Student: The target is the PPPDE domain of the DeSI-like protein sdu1 from Schizosaccharomyces pombe: MKVYINVYDLMPDSPVNKLAWTLGLGIYHTGLVLEGKEYAFGAHEIPGSTGVFATMPRPPLEGCRWRCSIALPNCTLPKPDVDRILIRLSQEFTGLSYSLLERNCNHFTNAAAIELTGSPIPSFLNRISRIGLAFPTITNALL

The starting antibody Fv is: VH: QVQLVQSGAEVKKPGASVKVSCKAFGYNFLNFIIHWVRQAPGQGLEWVGWIRPFLGRTNYAQKFQGRVTMTRDTSISTAYMELSRLRSDDTAVYYCARRPYPFDTRLIWGQGTMVTVSS VL: DIQMTQSPSSVSASVGDRVTIACRASESVRNKLNWYQQRPGKAPQLLIYAASSLASGVPSRFSGSGSGTDFTLTINSLQPEDFATYYCQQLYSNPGTFGGGTKLEIK

Predicted structure:
């Protein structure tokens, strides 16, 4: 099964954003595409309910702009095993567990990429959240 | 409970500006876009724009471009809409609204703020 | 922008009547269409989402149908509390545009 990720830019269009993309320092949303569905993770307020949702690829997302697609290694797992992985991840990634720095959409996409293909997503896609965790005083001030 | 609470009614003269606030309760303010919609007396609903509180990205309806500014203060979970160079036809109820989920079409509305522009 | 055209602009009906309101999009919005009920001086209240799904607490006499560009709100056995203005809204793309509204009045 072919697997790829769609990358969406969350930053405003600007010269700063162009530089951030070149340096791999932008703020991104990602979705994992498998068998014609795009899986992503977002926040909500319903206790115990998954934050994982599926759409057609490249949905018209508010506040985001599609940037590129990045291919991952093919998934060689049987479909029942793929389904079990997605169900378990959906139970782990609840809508209330969403955290911009600690458990965002890119953390889900990365976990799914590793379990389905053996490969993580490119590390620059969530680099800003890792930098934010290292400098919490400055990050909290900027948020 | 997820709730949006707006500032009180305002009366303004033509040429002035107004700033309406929308305070969010019961959810993480940074995670969702806030839409602004208005309704003139006896008229339909008209979209004004949106703000993403995370990083403050905005998008305005062309009709309001150059007169509207949307901002937020993340420390108090509050979004703002400021409309400048007010005209009598800006008299309307201004609503803020938020979606409950990503891709959920169901909106959560504030109670509305009446803005009256009269000479 | 996706234009939403609502018809009729107003309708007069009696308690117990069946009322049908139409909404047309200028291009496909798939099923990303909401219906709202609004009383004067109040915020719109969600009736139908995703074209045909009843919002919580909405009586079963309300129903929605359609997909793509053509949508219908139907009220079966009209009740006194149903006299209000009804709006459609597409949420497929930005900006999330509204129809012009349909005012439902009692005969």
């Amino acid at each position: 099964m072919k697997v790829y990720i769609n990358v969406y830019d969350l930053m405003p269009d600007s010269p700063v954003n162009k530089l951030a993309w070149t340096l791999g320092l932008g703020i991104y949303h990602t979705g994992l595409v498998l068998e014609g569905k795009e899986y992503a993770f977002g926040a909500h307020e319903i206790p115990g309910s998954t934050g994982v949702f599926a759409t057609m690829p490249r949905p018209p997302l508010e506040g985001c702009r599609w940037r590129c697609s990045i291919a991952l290694p093919n998934c060689t797992l049987p479909k029942p095993d793929v389904d079990r992985i997605l169900i378990r991840l959906s139970q782990e990634f609840t809508g209330l567990s969403y955290s911009l720095l600690e458990r965002n959409c890119n953390h889900f996409t990365n976990a799914a990429a590793i379990e389905l293909t053996g490969s993580p997503i490119p590390s620059f896609l969530n680099r800003i959240s890792r930098i934010g965790l290292a400098f919490p005083t400055i990050t909290n001030a900027l948020l | 409970q997820v709730q949006l609470v707006q500032s009180g009614a305002e009366v303004k003269k033509p040429g002035a500006s107004v700033k309406v606030s929308c305070k969010a309760f019961g959810y993480n303010f940074l995670n969702f876009i806030i839409h602004w919609v208005r309704q003139a007396p006896g008229q339909g609903l008209e979209w004004v724009g949106w703000i993403r509180p995370f990083l403050g990205r905005t998008n305005y309806a062309q009709k309001f471009q150059g007169r509207v500014t949307m901002t937020r203060d993340t420390s108090i979970s509050t979004a703002y809409m400021e409309l400048s160079r007010l005209r009598s036809d800006d008299t309307a109820v201004y609503y803020c609204a938020r979606r409950p989920y990503p891709f959920d079409t169901r909106l959560i509305w504030g109670q509305g703020t009446m803005v009256t522009v009269s000479s | 922008d996706i234009q939403m055209t609502q018809s009729p602009s107003s309708v007069s009906a009696s308690v117990g009547d069946r009322v049908t309101i139409a909404c047309r999009a200028s291009e496909s919005v798939r099923n990303k269409l909401n219906w709202y009920q609004q009383r004067p001086g109040k915020a719109p209240q969600l009736l139908i989402y995703a074209a045909s799904s009843l919002a919580s607490g909405v009586p079963s006499r309300f129903s929605g149908s359609g997909s793509g560009t053509d949508f219908t709100l139907t009220i079966n056995s009209l009740q006194p509390e149903d006299f209000a203005t009804y709006y459609c809204q597409q949420l497929y793309s930005n900006p999330g545009t509204f129809g012009g509204g349909t005012k439902l009045e009692i005969k």

Tutor: All structures and binding effects here are computed predictions that only experiments could confirm.

Student: Numbering each chain sequentially, what does heavy W50N+R52T do?

Tutor: The modelled interface deteriorates. Two large CDR-H2 side chains, one aromatic and one positive, become small and polar. Neither the start nor this mutant can be placed reliably on the target, so contacts offer no explanation.

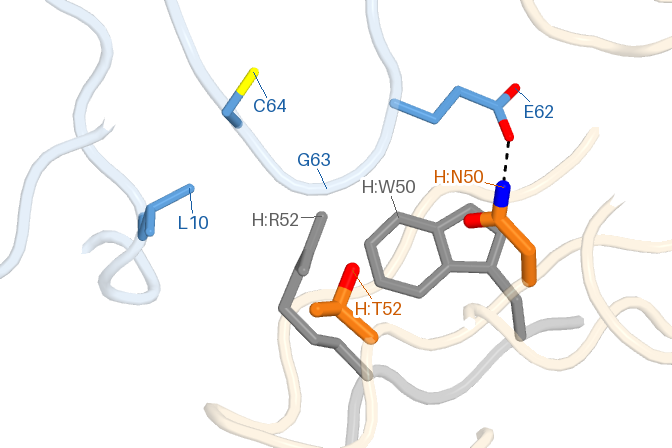
Heavy W50N+R52T near target L10, E62, G63 and C64, with old side chains gray, new ones orange and target residues blue. Throughout, dashed lines are the polar contacts of just the one model drawn; a bond that most other predictions lack is treated as absent in the text.

Student: What about heavy P102S+F103N?

Tutor: Again the modelled interface deteriorates. CDR-H3 trades a rigid proline and an aromatic ring for polar residues. That may remove useful nonpolar surface, but the binding geometry remains uncertain.

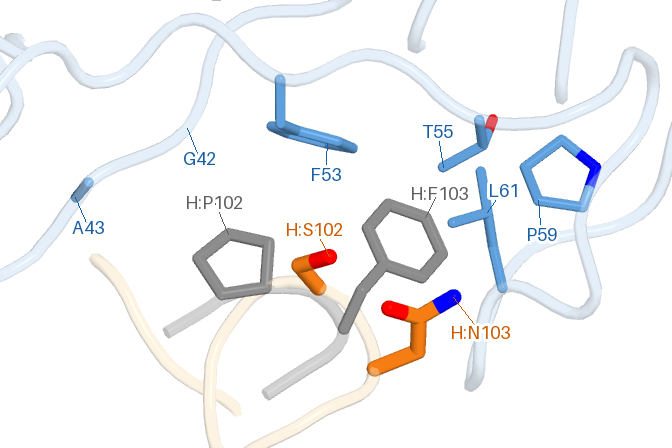
Heavy P102S+F103N with target G42, F53, T55, P59 and L61.

Student: And heavy R52Q+F103D?

Tutor: Compared with the start, the modelled interface deteriorates. CDR-H2 loses a positive charge, and CDR-H3 gains a negative one in place of a ring. Without a dependable structure or separate swaps, neither can take the blame.

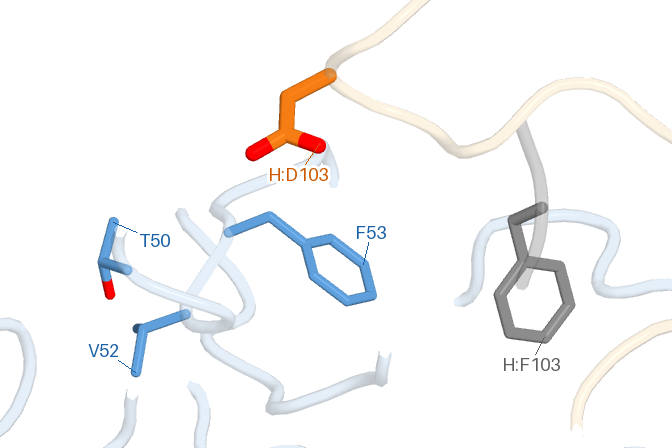
Heavy F103D near target T50, V52 and F53, with the old binder laid onto the new pose.

Student: How does heavy L55W fare?

Tutor: The modelled interface deteriorates with this CDR-H2 swap. Tryptophan could be too bulky where leucine sits, though the placement is too uncertain to show that.

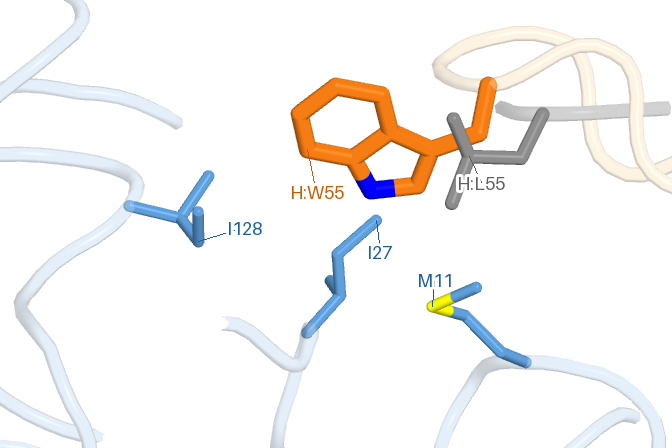
Heavy L55W with target M11, I27 and I128.

Student: What happens with heavy F54S+P102R?

Tutor: The modelled interface rates about the same, so the start remains the best design so far. This mutant does have readable contacts: heavy S54 in CDR-H2 grazes target L100 and L143, while heavy R102 in CDR-H3 rests against target F53. The start offers no reliable contacts for comparison.

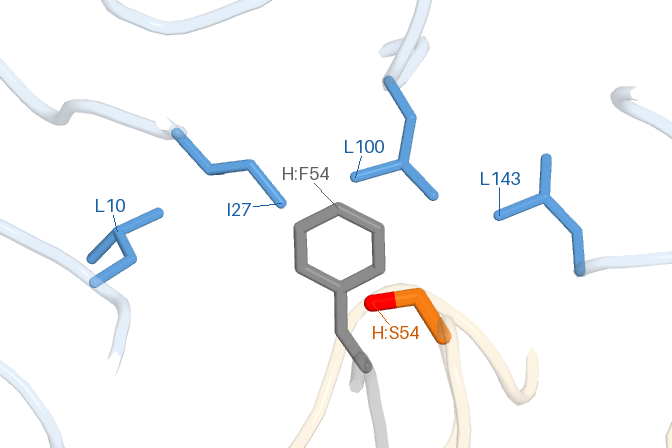
Heavy F54S with target L10, I27, L100 and L143.

Student: And heavy P100I + light N94S?

Tutor: The modelled interface improves greatly, making this the best design so far. Where the start has no settled placement, heavy I100 in CDR-H3 now brushes target H44 and E45, and light S94 in CDR-L3 just reaches target E62. Such faint contacts hardly explain the gain. Replacing proline may let CDR-H3 take a more suitable shape, but the two swaps cannot be credited separately. Both carry forward.

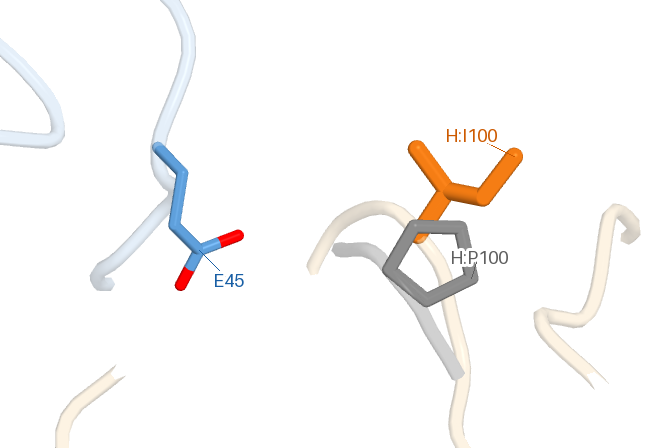
Heavy P100I beside target E45.

Student: On that background, what does heavy R57Y do?

Tutor: The modelled interface holds level, and the swap is not kept. In CDR-H2, the arginine lies against target G63, whereas tyrosine meets target M11, P12 and I27 as the antibody shifts. Heavy L55 moves from target I27 to L142 and L143, and heavy R52 loses its hydrogen bond to the target E62 backbone. Gains and losses seem to cancel.

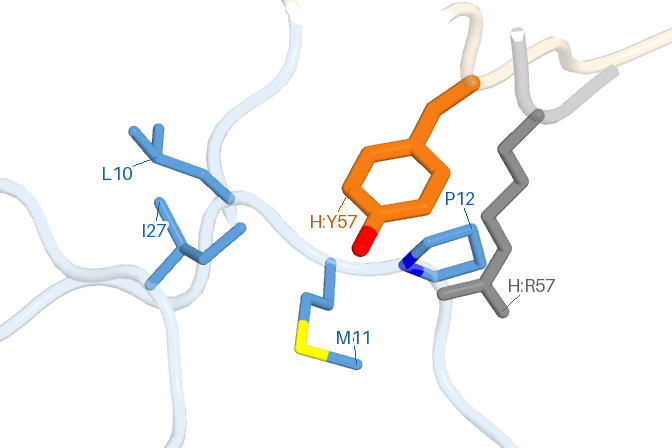
Heavy R57Y near target L10, M11, P12 and I27, with the old binder laid onto the new pose.

Student: What about heavy W50L + light S93V?

Tutor: There is little net change in the modelled interface, so neither is retained. Heavy W50 touches target G63, while the leucine touches neighboring E62. Light 93 in CDR-L3 meets target P60 as either serine or valine. A smaller hydrophobic residue appears tolerable at heavy 50, at least in this pairing.

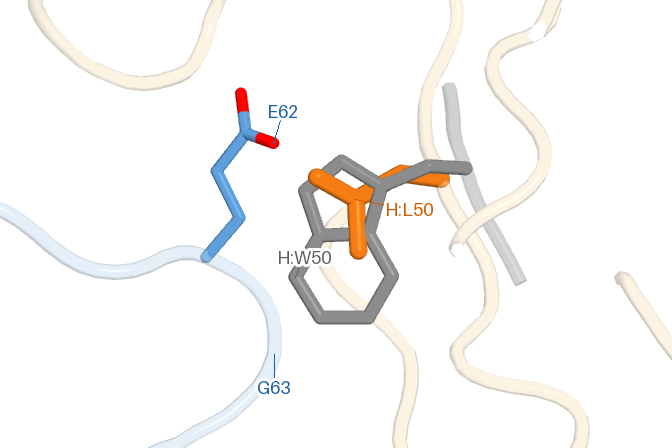
Heavy W50L with target E62 and G63.

Student: How does light G96W turn out?

Tutor: The modelled interface improves, and the swap joins the best design so far. This CDR-L3 glycine has no consistent target contact, and tryptophan only skims target E62. Elsewhere, heavy H35 gains packing against E62 as heavy R99 loses it, and heavy R57 adds a salt bridge to target D13 and a hydrogen bond to the target D9 backbone. The large ring may act indirectly, by bracing nearby loops.

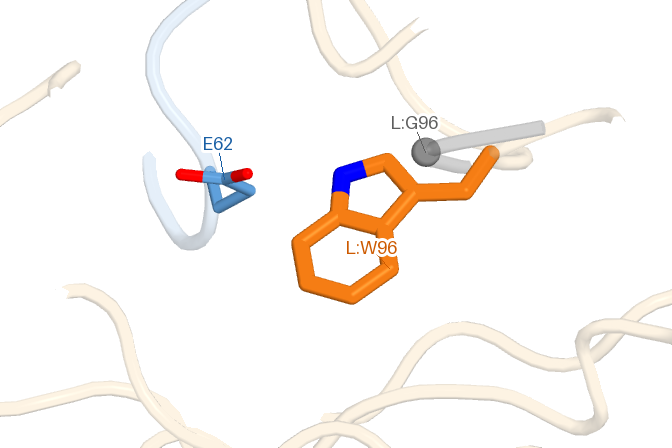
Light G96W beside target E62.

Student: And heavy N31M + light S93W?

Tutor: Here the modelled interface deteriorates. In CDR-H1, methionine keeps the asparagine's contacts with target A43 and Y98 and adds target L100, while light 93 still meets target P60. However, heavy V2, L30 and F54 lose touch with target E45, L100 and L143, respectively. Extra bulk from either swap may disturb the surrounding fit.

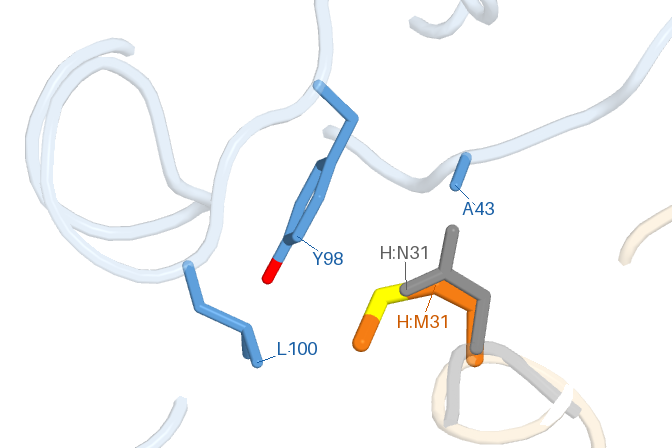
Heavy N31M with target A43, Y98 and L100.

Student: What comes of heavy P102Q?

Tutor: The modelled interface is about as good as before, so proline stays. Proline sits against target G42 and F53, and glutamine against F53 and L61. Heavy F103 also reaches target F53, but heavy H35 loses its packing with target E62, which suggests an even trade.

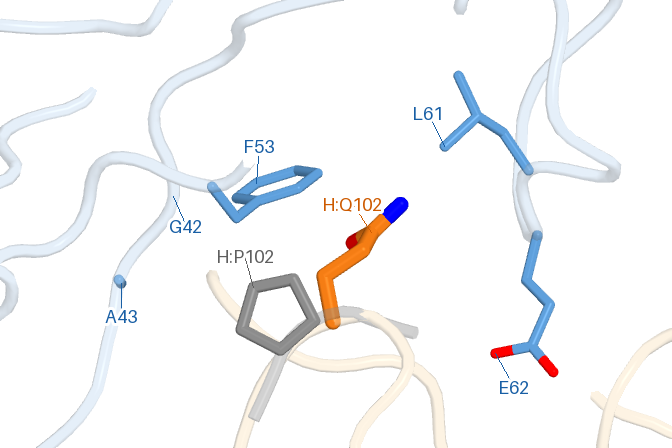
Heavy P102Q with target G42, A43, F53, L61 and E62.

Student: What does heavy R57D do?

Tutor: With this charge reversal the modelled interface improves, and it carries forward. The arginine has a salt bridge to target D13, hydrogen bonds to the target D9 and M11 backbones and contact with target G63, but it also sits near the positive target R65. Aspartate merely grazes target L10. Meanwhile, heavy R52 moves a backbone hydrogen bond from target E62 to L10. Relief of repulsion may contribute, yet tyrosine also removes the charge, with no gain on the earlier background. Aspartate's negative charge or small size may therefore matter too.

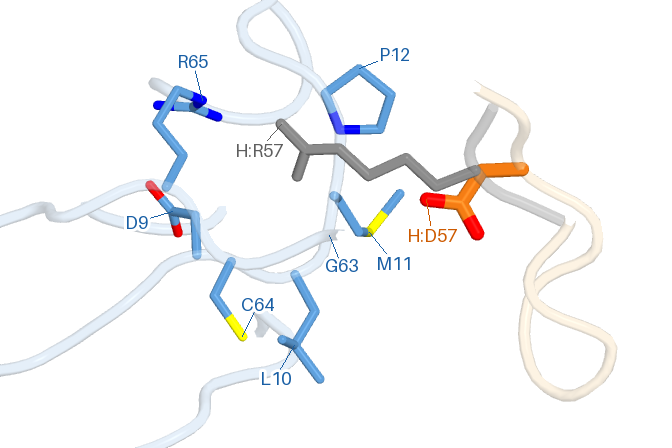
Heavy R57D with target D9, L10, M11, G63 and R65.

Student: How about heavy N31Y?

Tutor: The modelled interface neither improves nor deteriorates appreciably, so asparagine remains. Tyrosine preserves the contacts with target A43 and Y98, reaches target L100 and hydrogen bonds to its backbone. Heavy L30 loses its own contact with L100, so the ring may simply take over a neighbor's job.

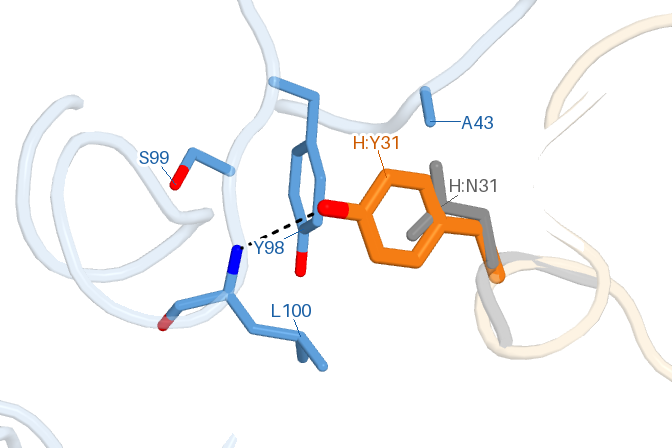
Heavy N31Y with target A43, Y98, S99 and L100.

Student: And heavy P102S by itself?

Tutor: It leaves the modelled interface roughly level and is not adopted. Serine retains the proline's contact with target F53 but not G42. That tolerance points toward F103N as the problem in heavy P102S+F103N, although the backgrounds differ.

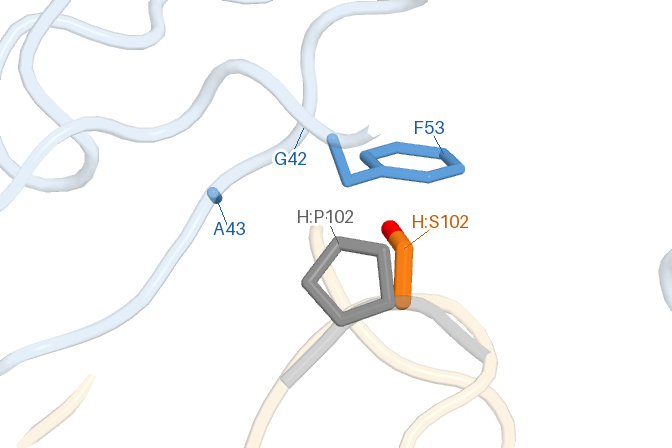
Heavy P102S with target G42, A43 and F53.

Student: What happens with heavy I33N+W50N?

Tutor: The modelled interface deteriorates sharply. Heavy I33 in CDR-H1 presses against target E62, and its replacement forms a hydrogen bond there instead. Heavy W50 covers target E62 and G63, whereas N50 makes no lasting contact. Heavy H35 also loses its packing with E62. A hydrogen bond apparently cannot replace that close nonpolar fit, though each swap's share is unknown.

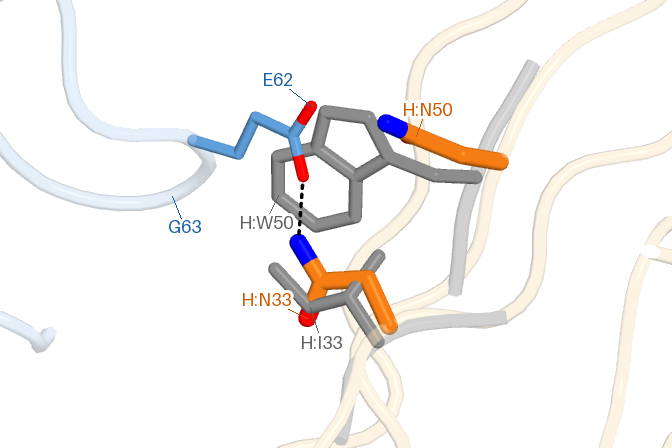
Heavy I33N+W50N with target E62 and G63.

Student: Which design ranks highest overall?

Tutor: The one carrying heavy R57D+P100I and light N94S+G96W, whose modelled interface improves greatly over the start and is predicted with confidence: VH: QVQLVQSGAEVKKPGASVKVSCKAFGYNFLNFIIHWVRQAPGQGLEWVGWIRPFLGDTNYAQKFQGRVTMTRDTSISTAYMELSRLRSDDTAVYYCARRIYPFDTRLIWGQGTMVTVSS VL: DIQMTQSPSSVSASVGDRVTIACRASESVRNKLNWYQQRPGKAPQLLIYAASSLASGVPSRFSGSGSGTDFTLTINSLQPEDFATYYCQQLYSSPWTFGGGTKLEIK

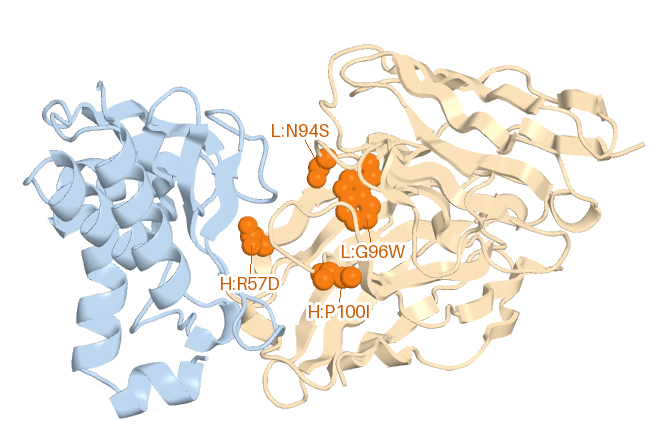
The whole final complex, with the target pale blue, the binder pale orange and side chains that differ from the start as orange spheres.

Student: So what does this target want from a binder?

Tutor: The predictions favor positive partners for its glutamates, with heavy R98 bridging to target E45 and heavy R99 to target E62. Around E62, they favor hydrophobic side chains at heavy 33 and 50 and a hydrogen bond from heavy H35. Nearby, heavy R52 bonds to the backbones of target L10 and G63.

Aromatic and nonpolar residues carry much of the rest. Heavy F103 lies across target T55, M56, P59, P60 and L61, and light Y92 also meets P60. Heavy Y101 rests on target H44 and bonds to the target T50 and V52 backbones, while heavy L30 and F54 cover target L100 and L143.

Positions with little direct contact matter as well: the predictions favor aspartate at heavy 57, tryptophan at light 96, and heavy I100 together with light S94. Heavy 102 is tolerant, and extra contacts at heavy 31 bring no predicted gain. The models argue against tryptophan at heavy 55 on the starting background and, from paired swaps only, against smaller polar residues at heavy 33, 50, 52 and 103 or enlarging heavy 31 and light 93 together.